Side-chain substitutions in a minibinder against NrfJ

This site on the bacterial protein NrfJ poses a problem of mixed chemistry. Its strands display methionines and aromatic rings among serines and threonines, with lysines in adjoining loops. A binder has to cover nonpolar surface while leaving the polar groups with either water or a hydrogen-bonding partner.

Target sequence: MAAESLPASHPPVDARRQGHGAREAQLPHKGEVLSAIDVPQYTYLEVIQNKKILWIASSTVAAKKGDKIQFDEGMAMTNFHSKTLNRTFPSISFVKNVVVAKEKK

Starting design, a helical minibinder of 90 residues: MSRREARRELRRYFREVKRIVRRRAPRGLSRRYKRRVQRAVLRELRRYRRYLSKRDLLELFEEFAKSMAEINEEFAVYLAVARAEIAAEQ

In silico complex, binder last:
């Protein structure tokens, strides 16, 4: 059963002037990068979120220690062994998107 | 179709996909092929949405995705995209 019976997602008229930089609201999770491992096609990030440390991975993203990021819920895996890194993660989440918040400094 | 029956049928579908992919893996898995698997699986998840809650679907999908990542690590990323699409739906 389709949730939307019509293509009625036409935005309000005032939205056409806001084509720049209005995509941050789609990513409900926020955190700060503690470390990053870049490999040819992926970036693995150690993130602190809500006083907990977690690992996430995504397609390549330019994120580094100290960056504030936003990301989607992702897909958690336990006891995941990465052949790329030759290490086993007790827990890691694979996410679709990671966006680095603009730094003030 | 009952909830229990739908769960059983979806697990059977996942098992078959895994078998097919595992058989092909020694010959190499292209990005195009992995994207085709992602699309097919997403389509089946949407079909079973009629019989299973989003929570039930994602639970079963997570088990499948872990198995696929064991065959080829890149499936973890491709299937996370499919999961995000299902999770974003009502």
């Amino acid at each position: 059963m389709a949730a939307e019976s019509l293509p009625a997602s036409h935005p309000p008229v005032d939205a056409r002037r806001q084509g720049h930089g209005a995509r941050e609201a789609q990513l409900p999770h926020k955190g700060e990068v503690l470390s990053a491992i870049d490999v040819p096609q992926y970036t693995y990030l150690e993130v602190i979120q809500n006083k907990k440390i977690l690992w996430i991975a995504s397609s390549t993203v330019a994120a580094k220690k100290g960056d504030k990021i936003q990301f989607d819920e992702g897909m958690a895996m336990t006891n995941f062994h990465s052949k790329t890194l030759n290490r086993t993660f007790p827990s890691i989440s694979f996410v679709k998107n990671v966006v680095v918040a603009k730094e003030k400094k | 179709m009952s909830r229990r029956e739908a769960r059983r049928e979806l697990r059977r579908y996942f098992r078959e996909v895994k078998r097919i992919v595992r058989r092909r893996a020694p010959r190499g898995l292209s990005r195009r092929y992995k994207r085709r698997v992602q699309r097919a699986v997403l389509r089946e998840l949407r079909r079973y949405r009629r019989y299973l809650s989003k929570r039930d679907l994602l639970e079963l999908f997570e088990e499948f995705a872990k198995s696929m990542a064991e065959i080829n690590e890149e499936f973890a990323v491709y299937l996370a995209v499919a999961r995000a699409e299902i999770a974003a739906e009502q």

All structures and changes in binding described here come from computation, and none from experiment. The starting binder rests helix 3 on target Met75 and Met77, while helix 4 runs across target Tyr42, Phe80, Phe94 and Lys96. Each design is made from, and compared with, the best so far, called the incumbent. Residues of NrfJ are marked as the target's, and all others belong to the binder.

1. With p.Glu62Met, predicted affinity is about unchanged. Glu62 in helix 3 has no lasting contact, whereas methionine lies against target Met75, and in a shifted pose Arg83 meets target Gly74. The added nonpolar contact brings no evident advantage, so the starting design remains the incumbent.

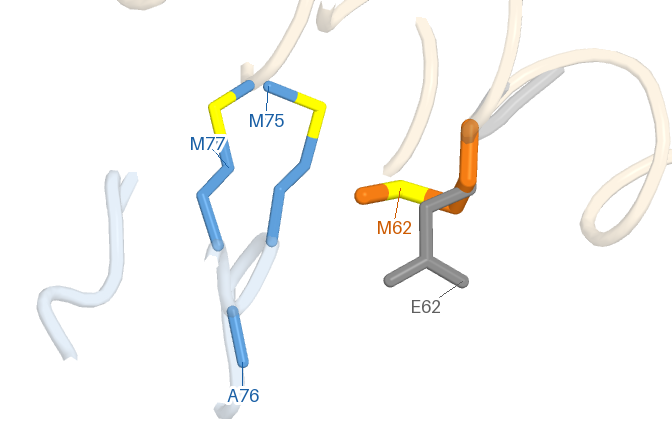
The p.Glu62Met substitution beside target Met75, Ala76 and Met77, with the old side chain gray, the new one orange and target residues blue. These views use one predicted model apiece and draw its polar contacts as dashes; the text goes by what most predictions agree on, which may be fewer bonds.

2. The combination p.Phe61Met, p.Ala76Met and p.Val77Ile is predicted to be neutral and is not kept. Position 61 leaves target Met75. In helix 4, Met76 adds target Phe80, while Ile77 trades target Tyr42 for target Ala57, Ser58 and Ser59. The binder shifts and Ala69 loses target Met77, so gains and losses may cancel.

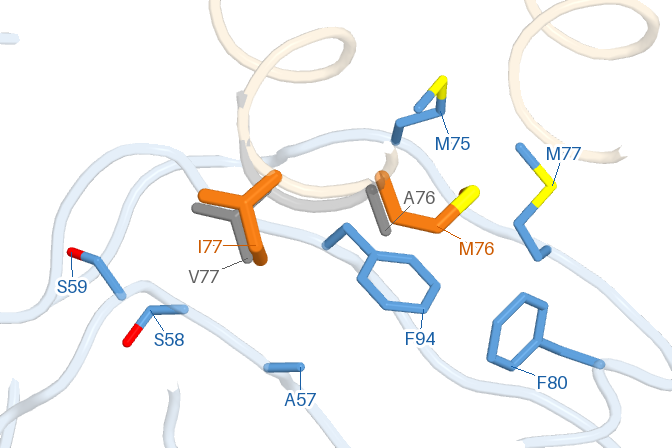
The p.Val77Ile and p.Ala76Met substitutions among target Ala57, Ser58, Ser59, Met77, Phe80 and Phe94.

3. Together, p.Ile20Glu, p.Phe61Leu and p.Glu62Thr are computed to be favorable, and all are carried forward. Their own contacts explain little: position 20 in helix 1 has no steady partner before or after, Leu61 gives up target Met75, and Thr62 only grazes target Met75 and Ala76. Elsewhere, Glu73 gains a hydrogen bond to target Tyr42 and Ala80 reaches target Val95. The benefit may be indirect and cannot be assigned to one substitution.

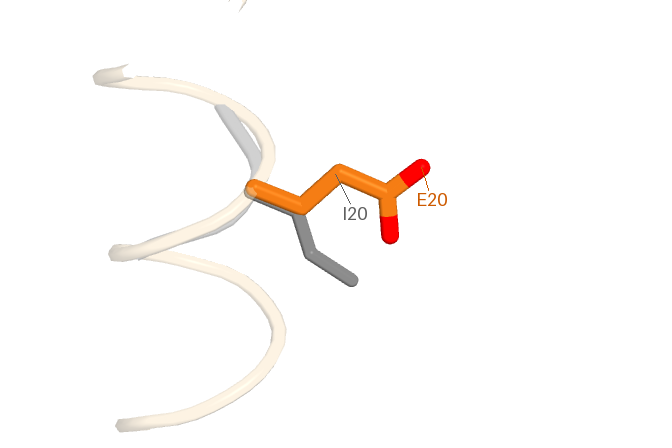
The p.Ile20Glu substitution, with no target residue near enough to draw.

4. Predicted affinity rises with p.Lys66His and p.Val77Gln, making this design the incumbent. His66 stays against target Met77 and touches target Thr78, but lacks the lysine's hydrogen bond to that threonine's backbone. Val77 lies against target Tyr42, Ser59 and Phe94; Gln77 contacts target Tyr42 and Ser58 and hydrogen-bonds to the backbone of target Val95. As the pose moves, Ala76 gains target Phe80 and Glu73 loses its bonds to target Tyr42 and Tyr44. The new backbone bond may help, though this comparison cannot separate the substitutions.

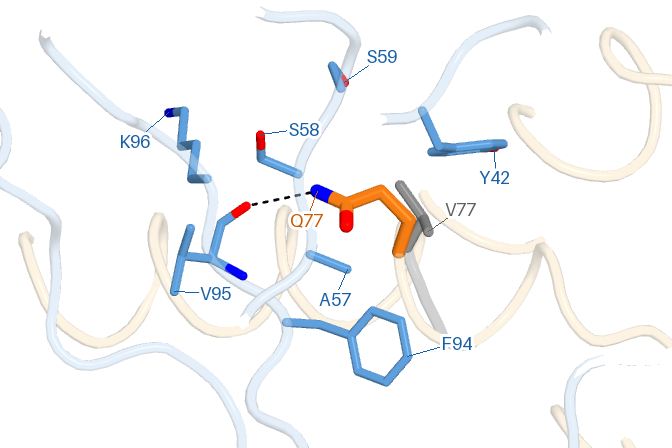
The p.Val77Gln substitution with target Tyr42, Ser58, Ser59, Phe94 and Val95.

5. The set p.Glu20Asp, p.Arg31Glu and p.Arg46Met is predicted to be deleterious and is dropped. In an altered pose, position 20 moves from target Ser5 to target Leu6. On helix 2, Glu31 adds a hydrogen bond to the existing contact with target Gln41, and position 46 loses a faint contact with target Asp14. These contacts do not reveal the cause.

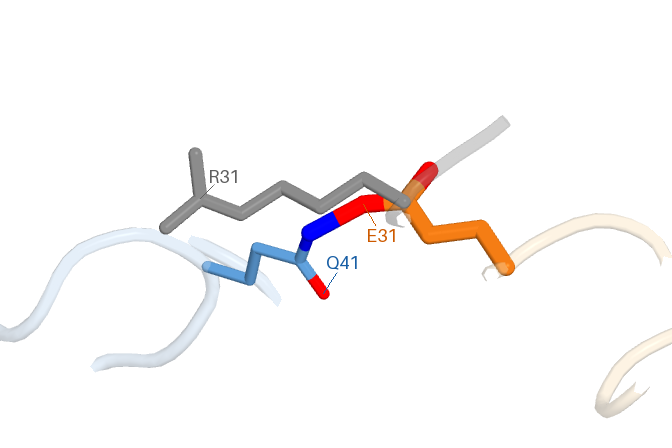
The p.Arg31Glu substitution next to target Gln41.

6. Under p.Gln77Val alone, predicted affinity falls sharply, so glutamine stays. Valine touches target Tyr42, Ser58 and Ser59, but its side chain cannot hydrogen-bond to the backbone of target Val95. The binder shifts, parting Ala76 from target Phe80 and Arg31 from target Gln41. This reversal isolates position 77 and suggests that glutamine provides an anchor that the short valine cannot replace.

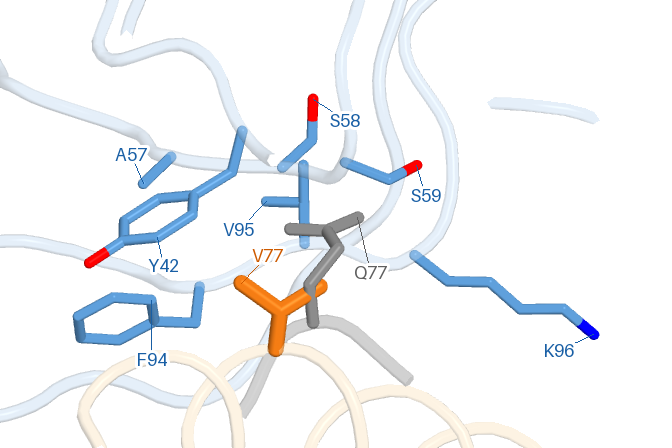
The p.Gln77Val substitution with target Tyr42, Ser58, Ser59 and Val95.

7. A design with p.Arg50Gln, p.Ala84Leu and p.Ala88Asp is computed to be strongly unfavorable and is set aside. Position 50 in helix 2 loses target Asp14, Leu84 meets target Lys96 as alanine does, and position 88 remains without a steady partner. Ala76 also loses target Phe80. Removing a positive charge near an aspartate or adding bulk at position 84 could each contribute.

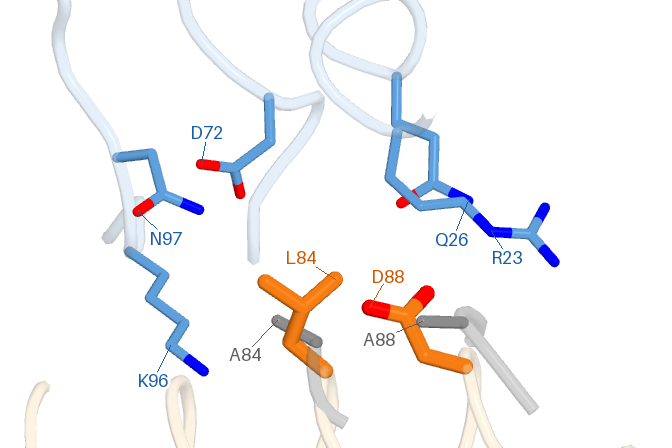
The p.Ala84Leu and p.Ala88Asp substitutions near target Arg23, Gln26, Asp72, Lys96 and Asn97.

8. The charge reversal p.Arg24Glu leaves predicted affinity essentially level. Neither side chain at this helix 1 position keeps in contact with NrfJ, which probably explains the tolerance. The incumbent retains arginine.

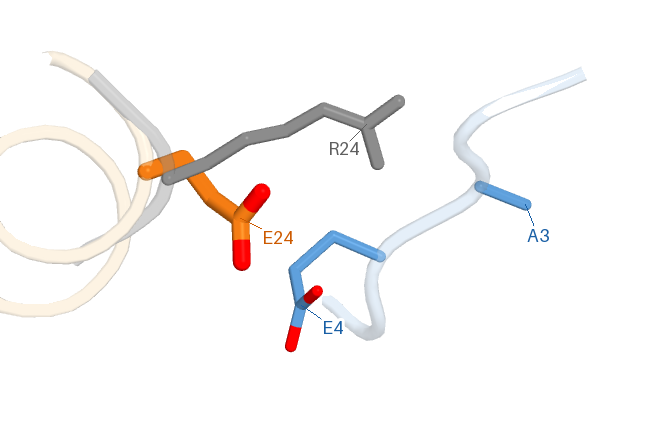
The p.Arg24Glu substitution with target Ala3 and Glu4.

9. Pairing p.Val17Met with p.Ala84Trp is predicted to be highly deleterious, and neither is retained. Position 17 in helix 1 loses target Pro7, while Trp84 reaches target Asp72 as well as target Lys96 in a displaced pose. The larger side chains may disturb a close fit, but their separate effects are unknown.

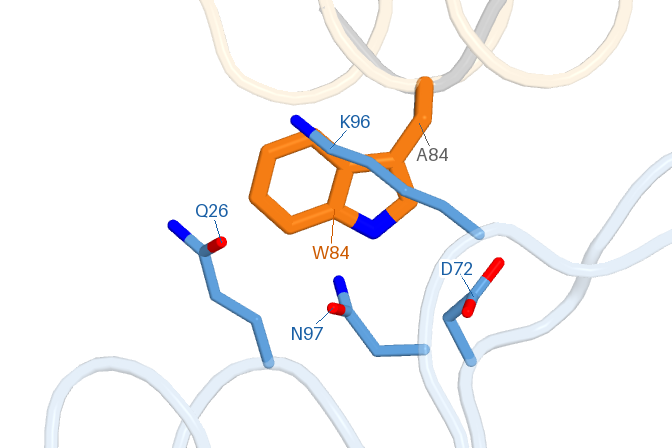
The p.Ala84Trp substitution among target Gln26, Asp72, Lys96 and Asn97.

10. With p.Val37Met, predicted affinity falls steeply. In the incumbent, Val37 of helix 2 sits against target Leu6. The variant cannot be placed reliably on NrfJ, so its contacts are unknown. A compact, branched side chain may fit here better than a long one, and valine is kept.

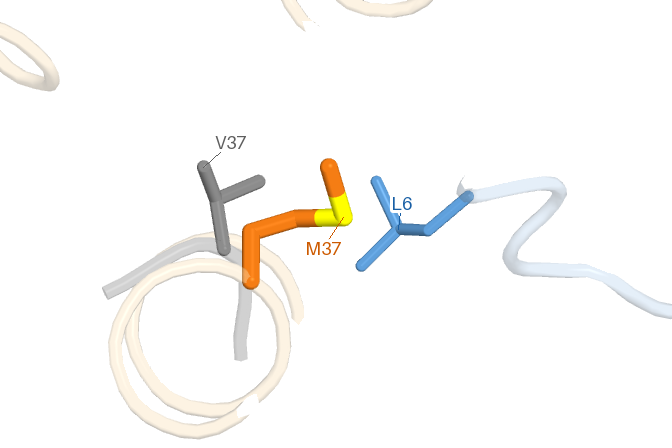
The p.Val37Met substitution, overlaid on the incumbent's pose beside target Leu6.

11. Combining p.Arg31Asn, p.Glu44Val and p.Leu79Ile is computed to be very unfavorable, and the incumbent stands. Beforehand, Arg31 rests on target Gln41, while Glu44 and Leu79 merely brush target Ser9 and Met75, respectively. The variant has no dependable pose to interpret. Each new residue generally favors helices less than the one it replaces, which is one possible cause.

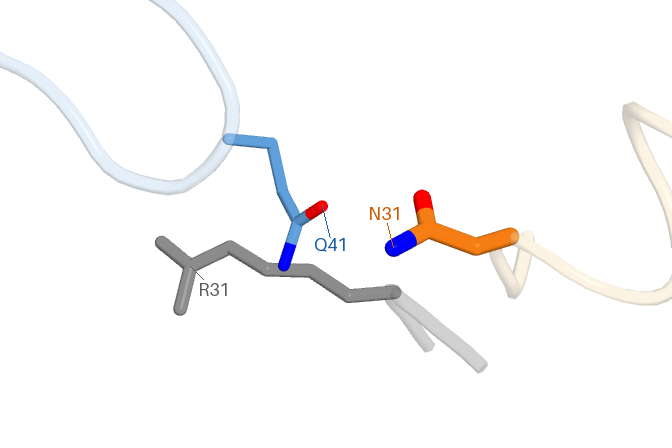
The p.Arg31Asn substitution beside target Gln41.

12. Predicted affinity falls with p.Glu44Asn, p.Ala76Ser and p.Ala88Asn, so none is adopted. Position 44 loses its marginal contact with target Ser9, and position 88 still has no regular partner. Ser76 lies against target Phe80 and Phe94 just as alanine does. Burying a hydroxyl against these rings may carry a desolvation cost, although that substitution is not tested alone.

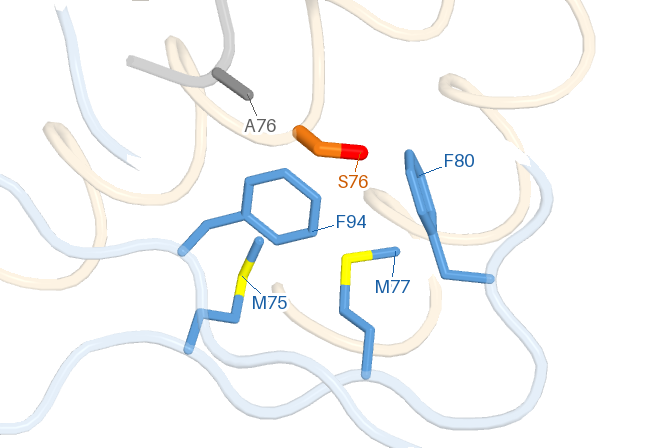
The p.Ala76Ser substitution with target Met75, Met77, Phe80 and Phe94.

13. The substitution p.Gln77Phe is predicted to be strongly beneficial and gives a new incumbent. Phenylalanine gives up the backbone hydrogen bond to target Val95, keeps target Tyr42 and Ser58, and adds target Tyr44, Ala57 and Phe94. Nearby, Glu74 gains a hydrogen bond to target Tyr42, and Ala76 meets target Met77. The ring probably fills this aromatic patch well enough to outweigh the lost polar anchor.

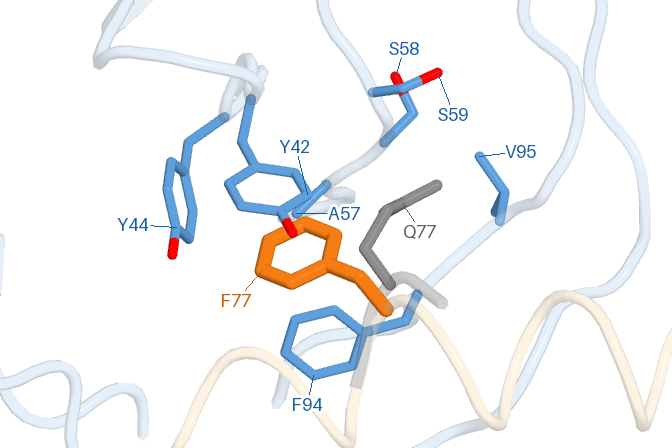
The p.Gln77Phe substitution among target Tyr42, Tyr44, Ala57, Ser58, Phe94 and Val95.

14. The effect of p.Glu44Arg is computed to be neutral, and glutamate stays. In the incumbent, Glu44 hydrogen-bonds to target Ser9; arginine finds no stable partner and the pose shifts. That bond appears to contribute little, perhaps because water can take its place.

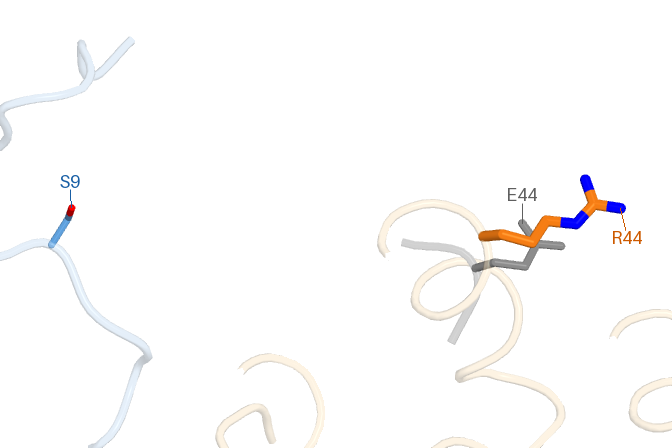
The p.Glu44Arg substitution near target Ser9.

15. When p.Ala76Trp accompanies p.Leu79Trp, predicted affinity falls greatly and both are rejected. Trp76 adds target Met75 to the alanine's contacts, and Trp79 settles on the same methionine, which leucine only skims. However, the binder moves: Glu73 loses its bond to the backbone of target Thr84, Phe77 loses target Tyr44, and Ala80 loses target Met75. The bulky rings plausibly lever helix 4 out of position.

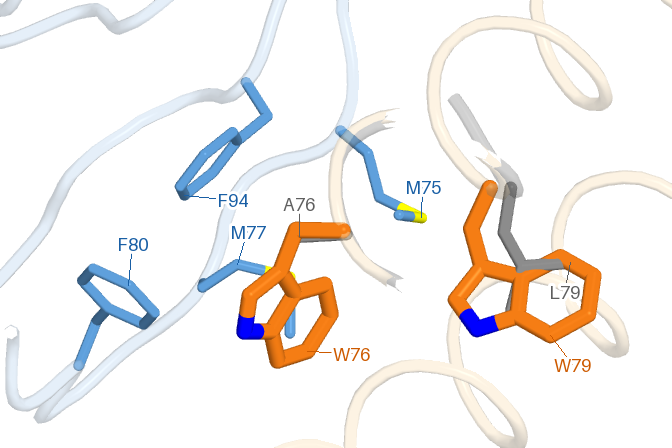
The p.Ala76Trp and p.Leu79Trp substitutions with target Met75, Met77, Phe80 and Phe94.

16. On its own, p.Phe77Met is computed to be unfavorable, so phenylalanine remains. Methionine keeps target Tyr42, Ser58 and Phe94 but misses target Tyr44 and Ala57, and Glu74 loses its hydrogen bond to target Tyr42. A flexible nonpolar chain seems to cover this patch less fully than a flat ring.

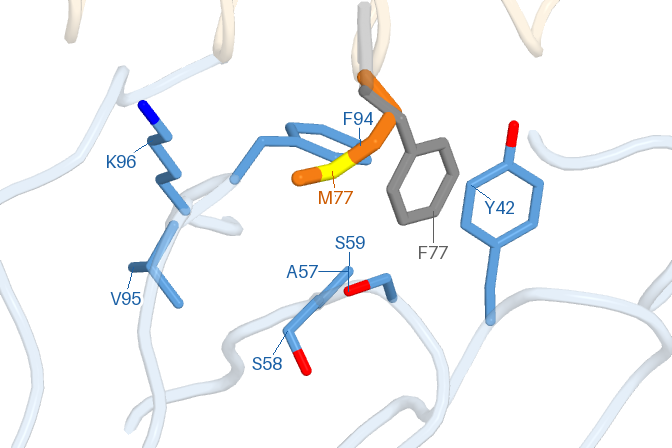
The p.Phe77Met substitution with target Tyr42, Ala57, Ser58 and Phe94.

17. The pair p.Ala65Ile and p.Ala76Val is predicted to be severely deleterious and is discarded. Ile65 in helix 3 touches target Met77 in addition to target Met75, while Val76 keeps the alanine's partners. The pose changes, separating Thr62 from target Met75 and Phe77 from target Tyr44, and breaking the bond from Glu74 to target Tyr42. Branched side chains may leave too little room at one or both positions.

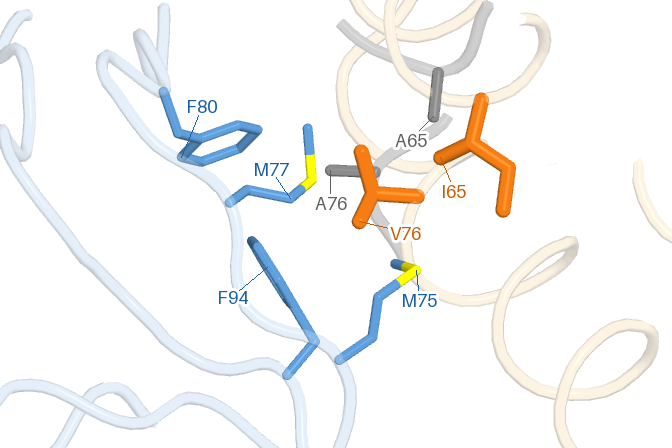
The p.Ala76Val and p.Ala65Ile substitutions with target Met75, Met77, Phe80 and Phe94.

18. With p.Glu73Leu, p.Phe77Val and p.Glu89Asn, predicted affinity falls far below that of the incumbent, which is retained. No trustworthy pose emerges, so only the old contacts offer clues. Leucine cannot reproduce the hydrogen bonds from Glu73 to target Ser82, Thr84 and the adjacent backbone, and valine lacks the ring of Phe77. Either loss seems likelier to matter than that of loop residue Glu89, which hardly reaches target Ala22.

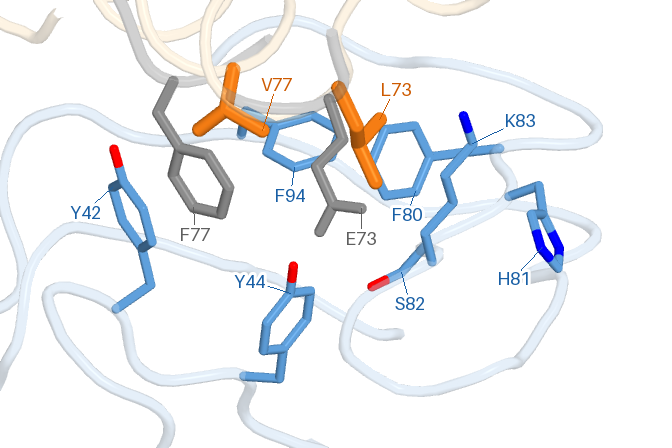
The p.Glu73Leu and p.Phe77Val substitutions, overlaid on the incumbent's pose with target Tyr42, Tyr44, Phe80, Ser82, Lys83 and Phe94.

The best of the series is design 13, with a confidently modelled interface and a predicted affinity far above that of the start. It carries p.Ile20Glu, p.Phe61Leu, p.Glu62Thr, p.Lys66His and p.Val77Phe.

Final sequence: MSRREARRELRRYFREVKREVRRRAPRGLSRRYKRRVQRAVLRELRRYRRYLSKRDLLELLTEFAHSMAEINEEFAFYLAVARAEIAAEQ

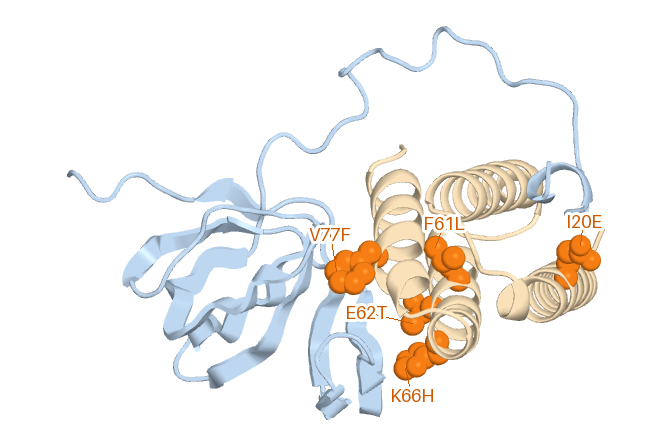
The whole final complex, with NrfJ pale blue, the binder pale orange and side chains that differ from the start as orange spheres.

The predictions favor an interface carried by helix 4, with the clearest evidence at position 77. Against target Tyr42, Tyr44 and Phe94, phenylalanine is preferred to methionine or glutamine, and glutamine to valine. The favored design surrounds this ring with polar pairings: Glu73 with target Ser82 and Thr84, Glu74 with target Tyr42, Arg83 with the backbone of target Gly74, and Glu85 in a salt bridge with target Lys96. None of these positions is substituted alone.

The predictions also favor compact side chains where the helices approach NrfJ: valine at position 37 and, on evidence from combined substitutions, alanine at 65, 76 and 84. Methionine at 76 is tolerated in one combination, but designs with serine, valine or tryptophan there all lose predicted affinity. The main things to avoid are removing the ring at position 77 and adding bulk that gains local contacts while displacing Glu73 or Phe77.